Researcher: The target is a secreted protein from Streptomyces leeuwenhoekii: MKTRKIGAALTVALAALAYAGAPAAADGHVQRFDGSARVTFYSTGEKLKVCDGRKDGHSAVGRLYRSDTGKTYSVWRRAGVGCSTFNYSMPEGTDVKYRACLGNWNNKTYWGCSVRVDDEA

The starting binder is a 121-residue nanobody: QVQLQESGGGLVQAGGSLRLSCAASGRTSSINFMGWYRQAPGKERELVATINRGGVIMYADSVRGRFTIARDNAKNTVYLQMNSLNPEDTAVYYCNALVPLTPNSYPYDYWGQGTQVTVSS

The predicted pose of the binder on its target:
Amino acid sequence: MKTRKIGAALTVALAALAYAGAPAAADGHVQRFDGSARVTFYSTGEKLKVCDGRKDGHSAVGRLYRSDTGKTYSVWRRAGVGCSTFNYSMPEGTDVKYRACLGNWNNKTYWGCSVRVDDEA
Amino acid sequence: QVQLQESGGGLVQAGGSLRLSCAASGRTSSINFMGWYRQAPGKERELVATINRGGVIMYADSVRGRFTIARDNAKNTVYLQMNSLNPEDTAVYYCNALVPLTPNSYPYDYWGQGTQVTVSS
């Protein structure tokens, strides 16, 4: 008679675990649902792309927090419909947080922001 | 050139669970991110979760720890397992696919028709 022993813990269900912690370095994307403002972060090269998808008189604004400076920056697409990509230098492993908003460049206000995405450079 | 077909919405009591599915068809090889947005009455559509082709996941803070997104690249299908539902999760849930996401290109969205999720108290 062969007896079977179930060995060490199966690496099963674990993969189903939801990770609520800080994200690993990766590309990420967030936008307003109608595409009026979109933000993509590229962890390779630390680039932020801000896209304006509507000709509605508003600017698209990326709000970018960087843990290495402790500050949040407004990153503007001012040239109408289309995308602008901004290159940054930041240490590997820098925590970043970003969201896509509408804005008015003349008075530097923003509103209608997407949810915030947490990421890592 | 991409079609998204959603299923799995419905009525559920608070504390319950639902699993949404979204199958992509058409020119799916260029899809980078798939995900879920939701729109509650009187609110704008907001991000719930996304997953890219490489398996990198982002969650909105309001659902982190309760919702799990998963992707089957071979079937071009994304799933959203929603646990511990509460009335504030009541919304129309929309599947989204993003193509392409390179720094030099303008992204395109595709959207499903939406599926209603209603959480009763």
């Amino acid at each position: 008679m062969k007896t079977r022993k179930i060995g060490a813990a199966l690496t099963v269900a674990l993969a189903a675990l939801a990770y609520a912690g800080a994200p690993a370095a990766a590309d990420g994307h967030v936008q307003r649902f109608d595409g009026s403002a979109r933000v993509t972060f590229y962890s390779t090269g630390e680039k932020l792309k801000v896209c304006d998808g509507r000709k509605d008189g508003h600017s698209a604004v990326g709000r970018l927090y960087r843990s290495d400076t402790g500050k949040t920056y407004s990153v503007w697409r001012r040239a109408g419909v289309g995308c602008s990509t901004f290159n940054y230098s930041m240490p590997e492993g820098t925590d970043v947080k970003y969201r896509a908003c509408l804005g008015n460049w003349n008075n530097k206000t923003y509103w209608g922001c997407s949810v915030r995405v947490d990421d890592e450079a | 050139q991409v079609q998204l077909q959603e299923s799995g919405g419905g009525l559920v009591q608070a504390g319950g669970s639902l699993r949404l599915s979204c199958a992509a068809s058409g020119r799916t090889s260029s899809i980078n991110f798939m995900g879920w947005y939701r729109q509650a009455p009187g609110k704008e559509r907001e991000l719930v979760a996304t997953i890219n082709r490489g398996g990198v996941i982002m969650y909105a803070d309001s659902v982190r720890g309760r919702f799990t997104i998963a992707r089957d690249n071979a079937k071009n299908t994304v799933y959203l397992q929603m646990n511990s539902l509460n009335p504030e999760d009541t919304a129309v849930y929309y599947c989204n696919a993003l193509v392409p996401l390179t720094p030099n290109s303008y992204p395109y969205d595709y959207w499903g028709q939406g599926t209603q999720v209603t959480v009763s108290s």

Where does it sit?

Modeller: On a patch of strands and loops. All structures and binding effects here are computed, not measured. Numbering is sequential along each chain, with no antibody scheme.

The binder's Phe33 in CDR1 and Leu98 in CDR3 rest against target His29, while Met58 in CDR2 covers target Gly28, Val117 and Asp119. CDR3 also reaches target Lys49 and Cys51, and its Asp109 pairs with target Arg38. The framework meets target Arg32, Phe33 and Val115.

Researcher: For the candidate with T102H and P107D, which way does binding change?

Modeller: Predicted binding deteriorates. In the starting CDR3, Thr102 makes backbone hydrogen bonds to target Tyr42 and Lys49, and Pro107 lies against target Arg38 and Cys51. An aspartate near Arg38 looks attractive, but the candidate has no reliable pose, and the effects of the two substitutions cannot be separated.

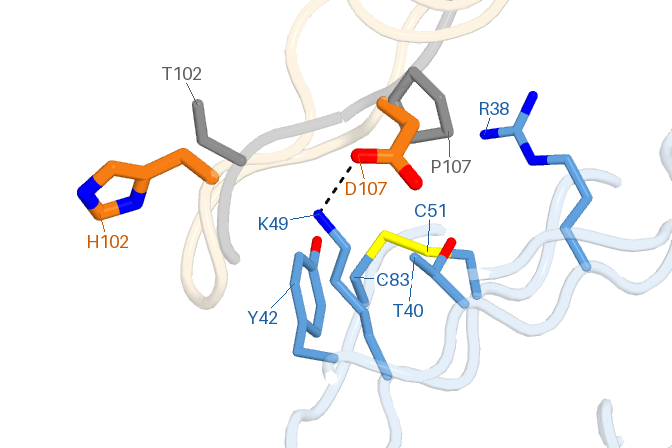
P107D and T102H near target Arg38, Tyr42, Lys49 and Cys51, with old side chains gray, new ones orange and target residues blue. Each close-up shows one of several predicted models, with close polar atoms joined by dashes; the text counts only contacts that most of the models share.

Researcher: If M58Y and Y106K go in instead, what happens?

Modeller: Predicted binding decreases. Binder Met58 fits over target Val117, and binder Tyr106 lies against target Cys51, Gly82 and Cys83. A rigid ring at the first position or a charge at the second could spoil that packing, though the new arrangement is uncertain.

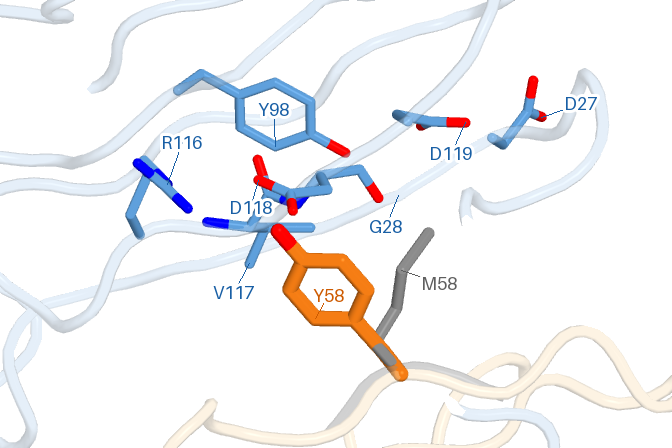
M58Y laid onto the earlier pose, near target Gly28, Val117 and Asp119.

Researcher: Which direction does binding move with N104G?

Modeller: Downward, in the prediction, so the starting design stays. Asn104 in CDR3 has no consistent target contact, and the candidate cannot be placed reliably, so contacts do not explain this. Glycine may make the loop too flexible.

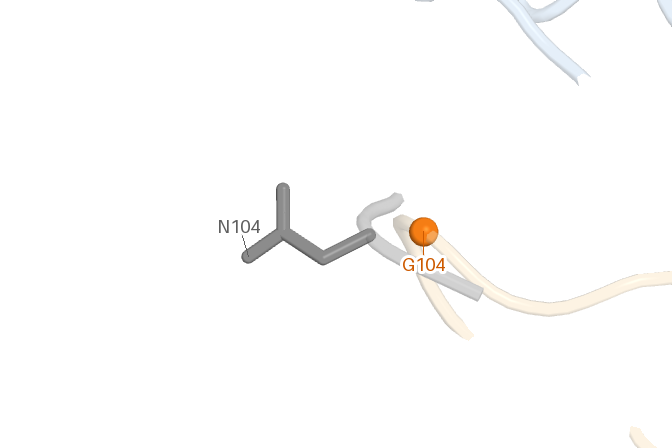
N104G, with no target residue close enough to draw.

Researcher: What are N52S and P103G likely to do to binding?

Modeller: They are predicted to enhance it, and both carry forward. In CDR2, Asn52 grazes target Asp27, while Ser52 grazes target Ala26. In CDR3, Gly103 gives up proline's packing against target Tyr42, keeps a backbone hydrogen bond to target Thr85 and adds one to target Lys49.

The binder also shifts. Its CDR1 gains contacts with target Pro23 and Ala26, while its Val56 leaves Ala26 and its Thr102 loses its backbone bonds. Glycine may let the loop settle differently, but neither substitution can take the credit alone.

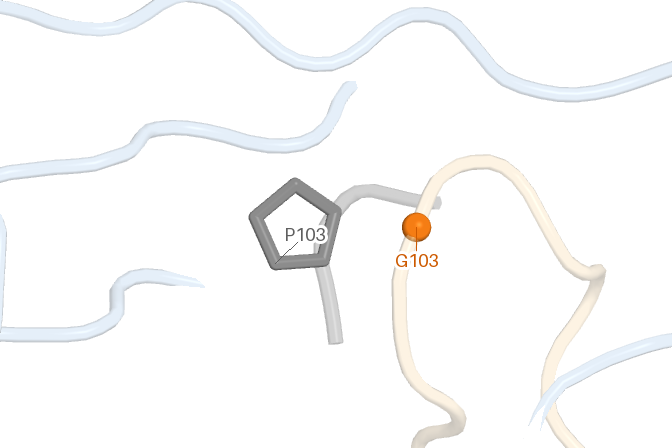
P103G with the old binder laid onto the new pose and no target residue close enough to draw.

Researcher: For the L101Y and N104R candidate, which way does binding change?

Modeller: Predicted binding deteriorates sharply. In the best design so far, binder Leu101 touches target Ala22 and Pro23, and binder Asn104 now lies against target Cys83 and Ser84 and hydrogen-bonds to Thr85. Larger side chains may not fit there, though no dependable pose confirms it.

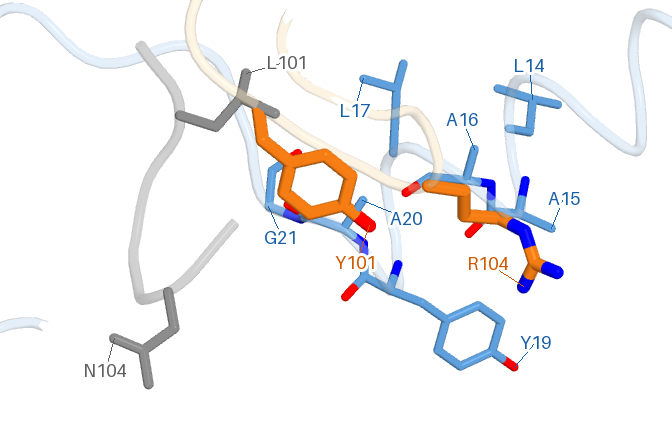
L101Y and N104R laid onto the earlier pose, near target Leu17, Tyr19, Ala20 and Gly21.

Researcher: Suppose V56K and Y106H are introduced. What happens?

Modeller: Predicted binding increases, and both are kept. Binder Val56 only brushes target Asp27, whereas Lys56 forms a salt bridge with target Asp119, rests on target Ala26 and hydrogen-bonds to its backbone. A long, positive side chain seems suited to this acidic area.

Binder His106 sits against target Val81 and Gly82, giving up tyrosine's broader packing and its hydrogen bonds to target Gly35 and Arg38. As the binder moves, its recent CDR1 contacts disappear, its Tyr37 meets target Phe33 and its Pro107 meets target Arg38. The gain belongs to the pair.

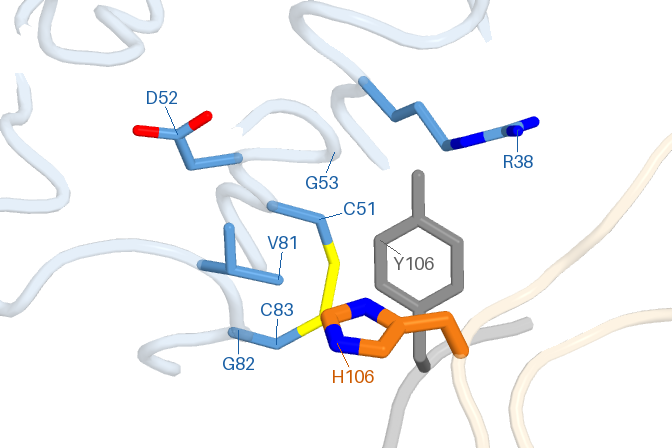
Y106H near target Arg38, Cys51, Val81 and Gly82.

Researcher: Which direction does binding move with M58I and L98Q?

Modeller: Steeply downward, by prediction. Binder Met58 covers target Val117 and Asp119, and binder Leu98 leans on target His29. The candidate's placement is unresolved, but branched isoleucine may fit less well than flexible methionine, and polar glutamine may weaken a nonpolar contact.

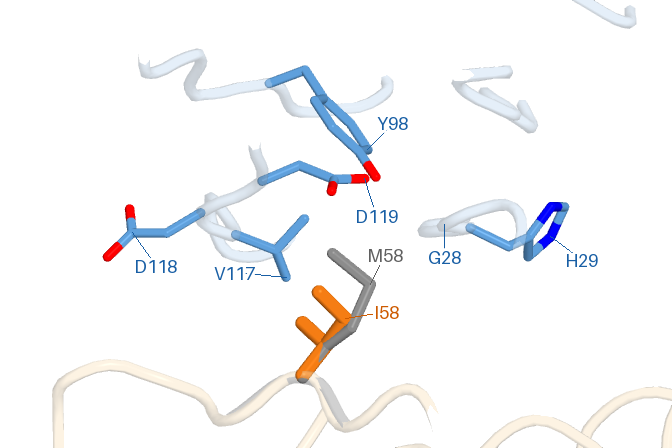
M58I laid onto the earlier pose, near target Gly28, Val117 and Asp119.

Researcher: What are T50P and L101W likely to do to binding?

Modeller: They are expected to diminish it greatly. Binder Thr50 and Leu101 only skim target His29 and Lys49, respectively, so lost contacts explain little. Proline might distort the backbone at the start of CDR2, or tryptophan might crowd CDR3. There is no trustworthy pose to tell.

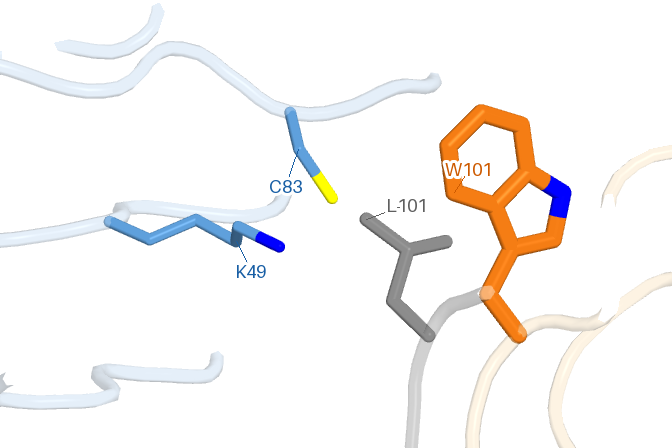
L101W laid onto the earlier pose, near target Lys49 and Cys83.

Researcher: For the K56Y candidate, which way does binding change?

Modeller: Predicted binding deteriorates severely, leaving no clear pose. Tyrosine cannot reproduce binder Lys56's salt bridge with target Asp119 and may also lose the bond to target Ala26. This single substitution suggests that lysine's charge and reach matter.

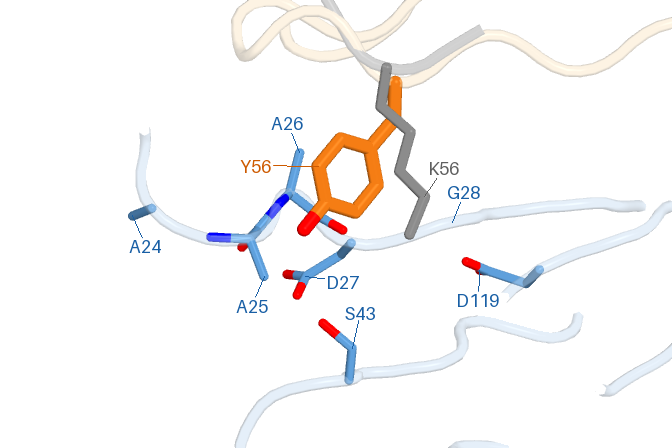
K56Y laid onto the earlier pose, near target Ala26, Asp27 and Asp119.

Researcher: If P107F is introduced, what happens?

Modeller: Computed binding increases, making this the best design so far. Binder Pro107 touches target Arg38. Phe107 keeps that contact, adds a backbone hydrogen bond to it and reaches target His29. Its ring plausibly suits the flat faces of histidine and arginine.

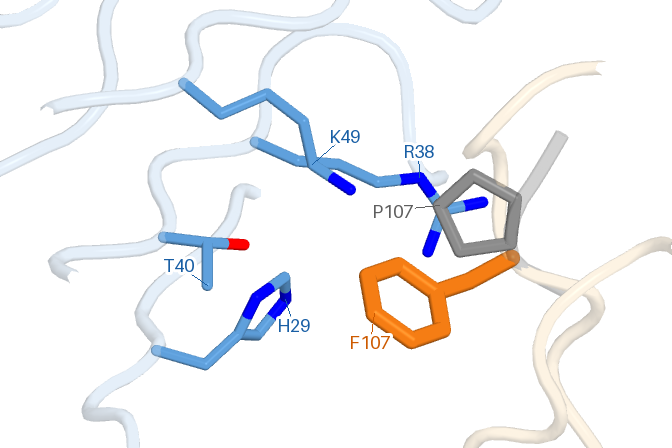
P107F with the old binder laid onto the new pose, near target His29 and Arg38.

Researcher: Which direction does binding move with H106Y and F107E?

Modeller: Far downward, in the prediction. Binder His106 touches target Gly82 and hydrogen-bonds to the backbone of target Asp52. Tyr106 lies against target Val81 and Gly82 without that bond. Binder Glu107 forms salt bridges with target Arg38 and Lys49 and touches Cys51, but loses the ring's packing against His29 and Arg38.

The binder also repositions, gaining contacts with target Thr40 and Gln31 while losing others, including its Glu44 salt bridge to target Arg32. The new charge pairs apparently do not repay these losses.

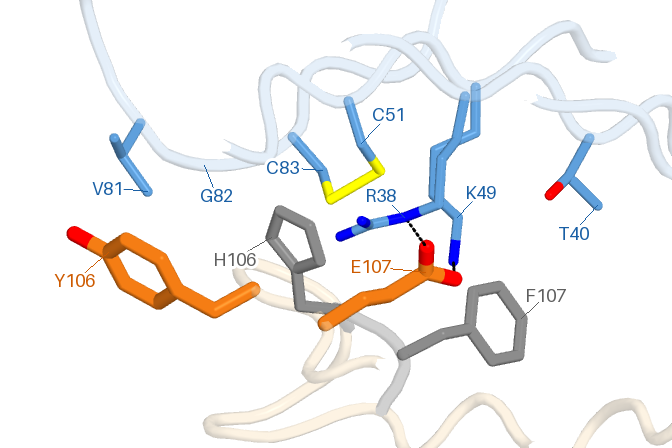
F107E and H106Y near target Arg38, Lys49, Val81 and Gly82.

Researcher: What are I31F and F107L likely to do to binding?

Modeller: They are predicted to diminish it greatly. Ile31 in CDR1 has no stable target contact, while binder Phe107 spans target His29 and Arg38. Leucine may be a poor replacement for that ring, or Phe31 may disturb CDR1. With no settled pose, both remain possible.

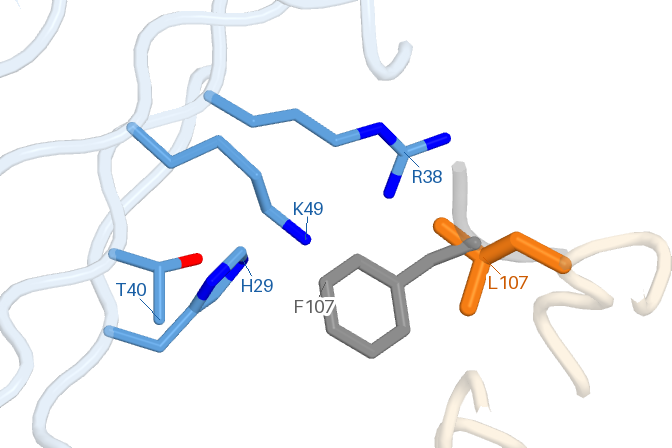
F107L laid onto the earlier pose, near target His29 and Arg38.

Researcher: For the F33S and T50W candidate, which way does binding change?

Modeller: Modelled binding deteriorates sharply. Binder Phe33 covers target Asp27, Gly28 and His29, and binder Thr50 just reaches His29. Serine would remove much of that cover, and tryptophan could overfill the neighboring space, but the new contacts cannot be assigned.

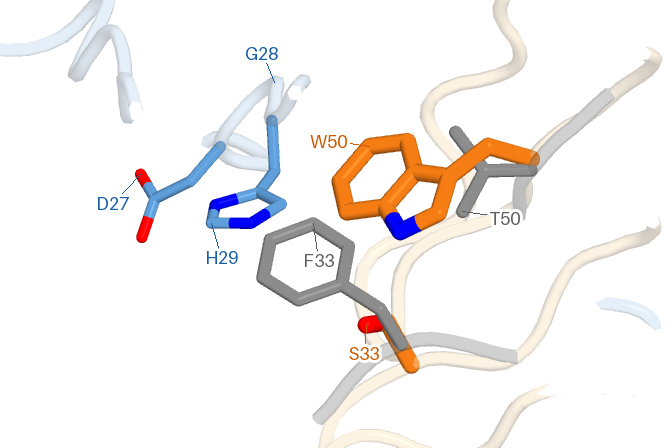
F33S and T50W laid onto the earlier pose, near target Asp27, Gly28 and His29.

Researcher: Suppose S52W goes in. What happens?

Modeller: Predicted binding decreases greatly. Binder Ser52 makes only glancing contact with target Ala26 and Asp27, and the candidate has no convincing placement. A broad, rigid, mostly nonpolar side chain may be unsuitable beside this loop.

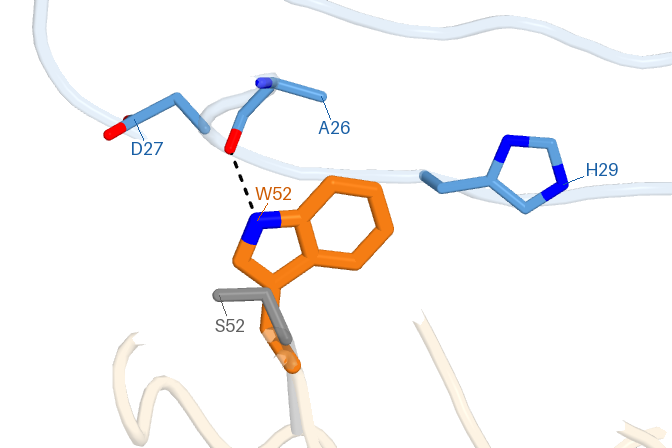
S52W near target Ala26, Asp27 and His29.

Researcher: Which direction does binding move with S52R?

Modeller: Upward, by prediction, and the substitution carries forward. Where serine hardly reaches, binder Arg52 lies against target Asp27 and forms a salt bridge with it. Since tryptophan is also large, charge and flexibility are likelier explanations than size.

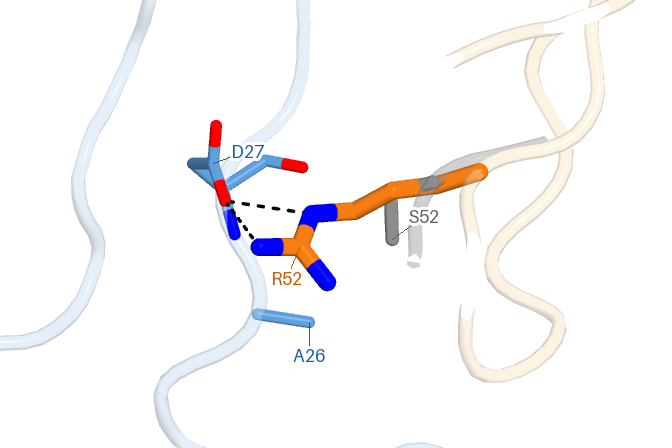
S52R near target Ala26 and Asp27.

Researcher: What is K56V likely to do to binding?

Modeller: It is expected to diminish it greatly. Binder Lys56 now runs along target Ala26, Asp27 and Gly28, bonding to the Ala26 backbone and pairing with target Asp119. Valine's short, neutral side chain can make neither bond, and no reliable pose emerges. Although valine is the starting residue, the design now appears to depend on lysine.

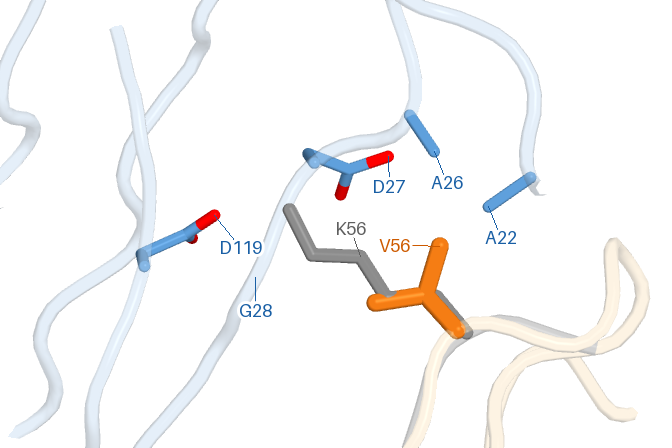
K56V laid onto the earlier pose, near target Ala26, Asp27, Gly28 and Asp119.

Researcher: Which design is best overall?

Modeller: The one carrying N52R, V56K, P103G, Y106H and P107F: QVQLQESGGGLVQAGGSLRLSCAASGRTSSINFMGWYRQAPGKERELVATIRRGGKIMYADSVRGRFTIARDNAKNTVYLQMNSLNPEDTAVYYCNALVPLTGNSHFYDYWGQGTQVTVSS

Its predicted binding is far better than the starting design's, and its interface is modelled with confidence.

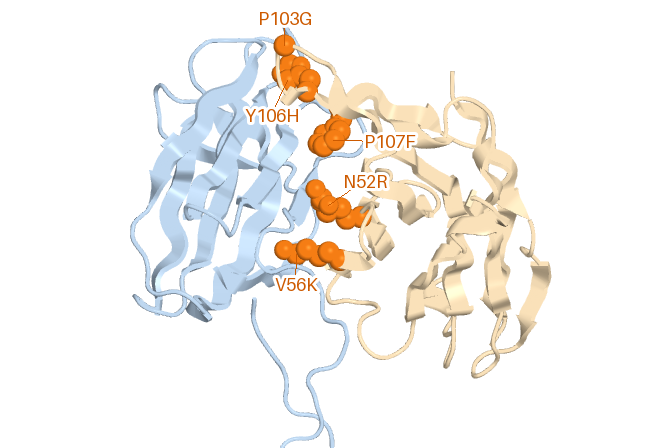
The final complex, with the target pale blue, the binder pale orange and side chains that differ from the start as orange spheres.

Researcher: What does this target want from a binder?

Modeller: The predictions favor long, positive side chains at binder positions 52 and 56, facing target Asp27 and Asp119, and phenylalanine at 107, against target His29 and Arg38. Single substitutions support each of these.

With less direct evidence, they favor keeping the binder's nonpolar Phe33 and Leu98 against target His29, and its flexible Met58 over target Val117. Binder Gly103 and His106 belong to the best design, but neither is assessed alone. Binder Asp109 bonds to target Gln31 and Arg38, and the framework covers target Phe33 and Val115, though no substitution probes those contacts.

The predictions disfavor tryptophan at binder position 52, tyrosine or valine in place of Lys56, and glycine at 104. Paired substitutions that put an acid or leucine at 107, an aromatic ring at 101, or proline or tryptophan at 50 also fare poorly. Charge pairing appears most useful where it adds to the packing without displacing it.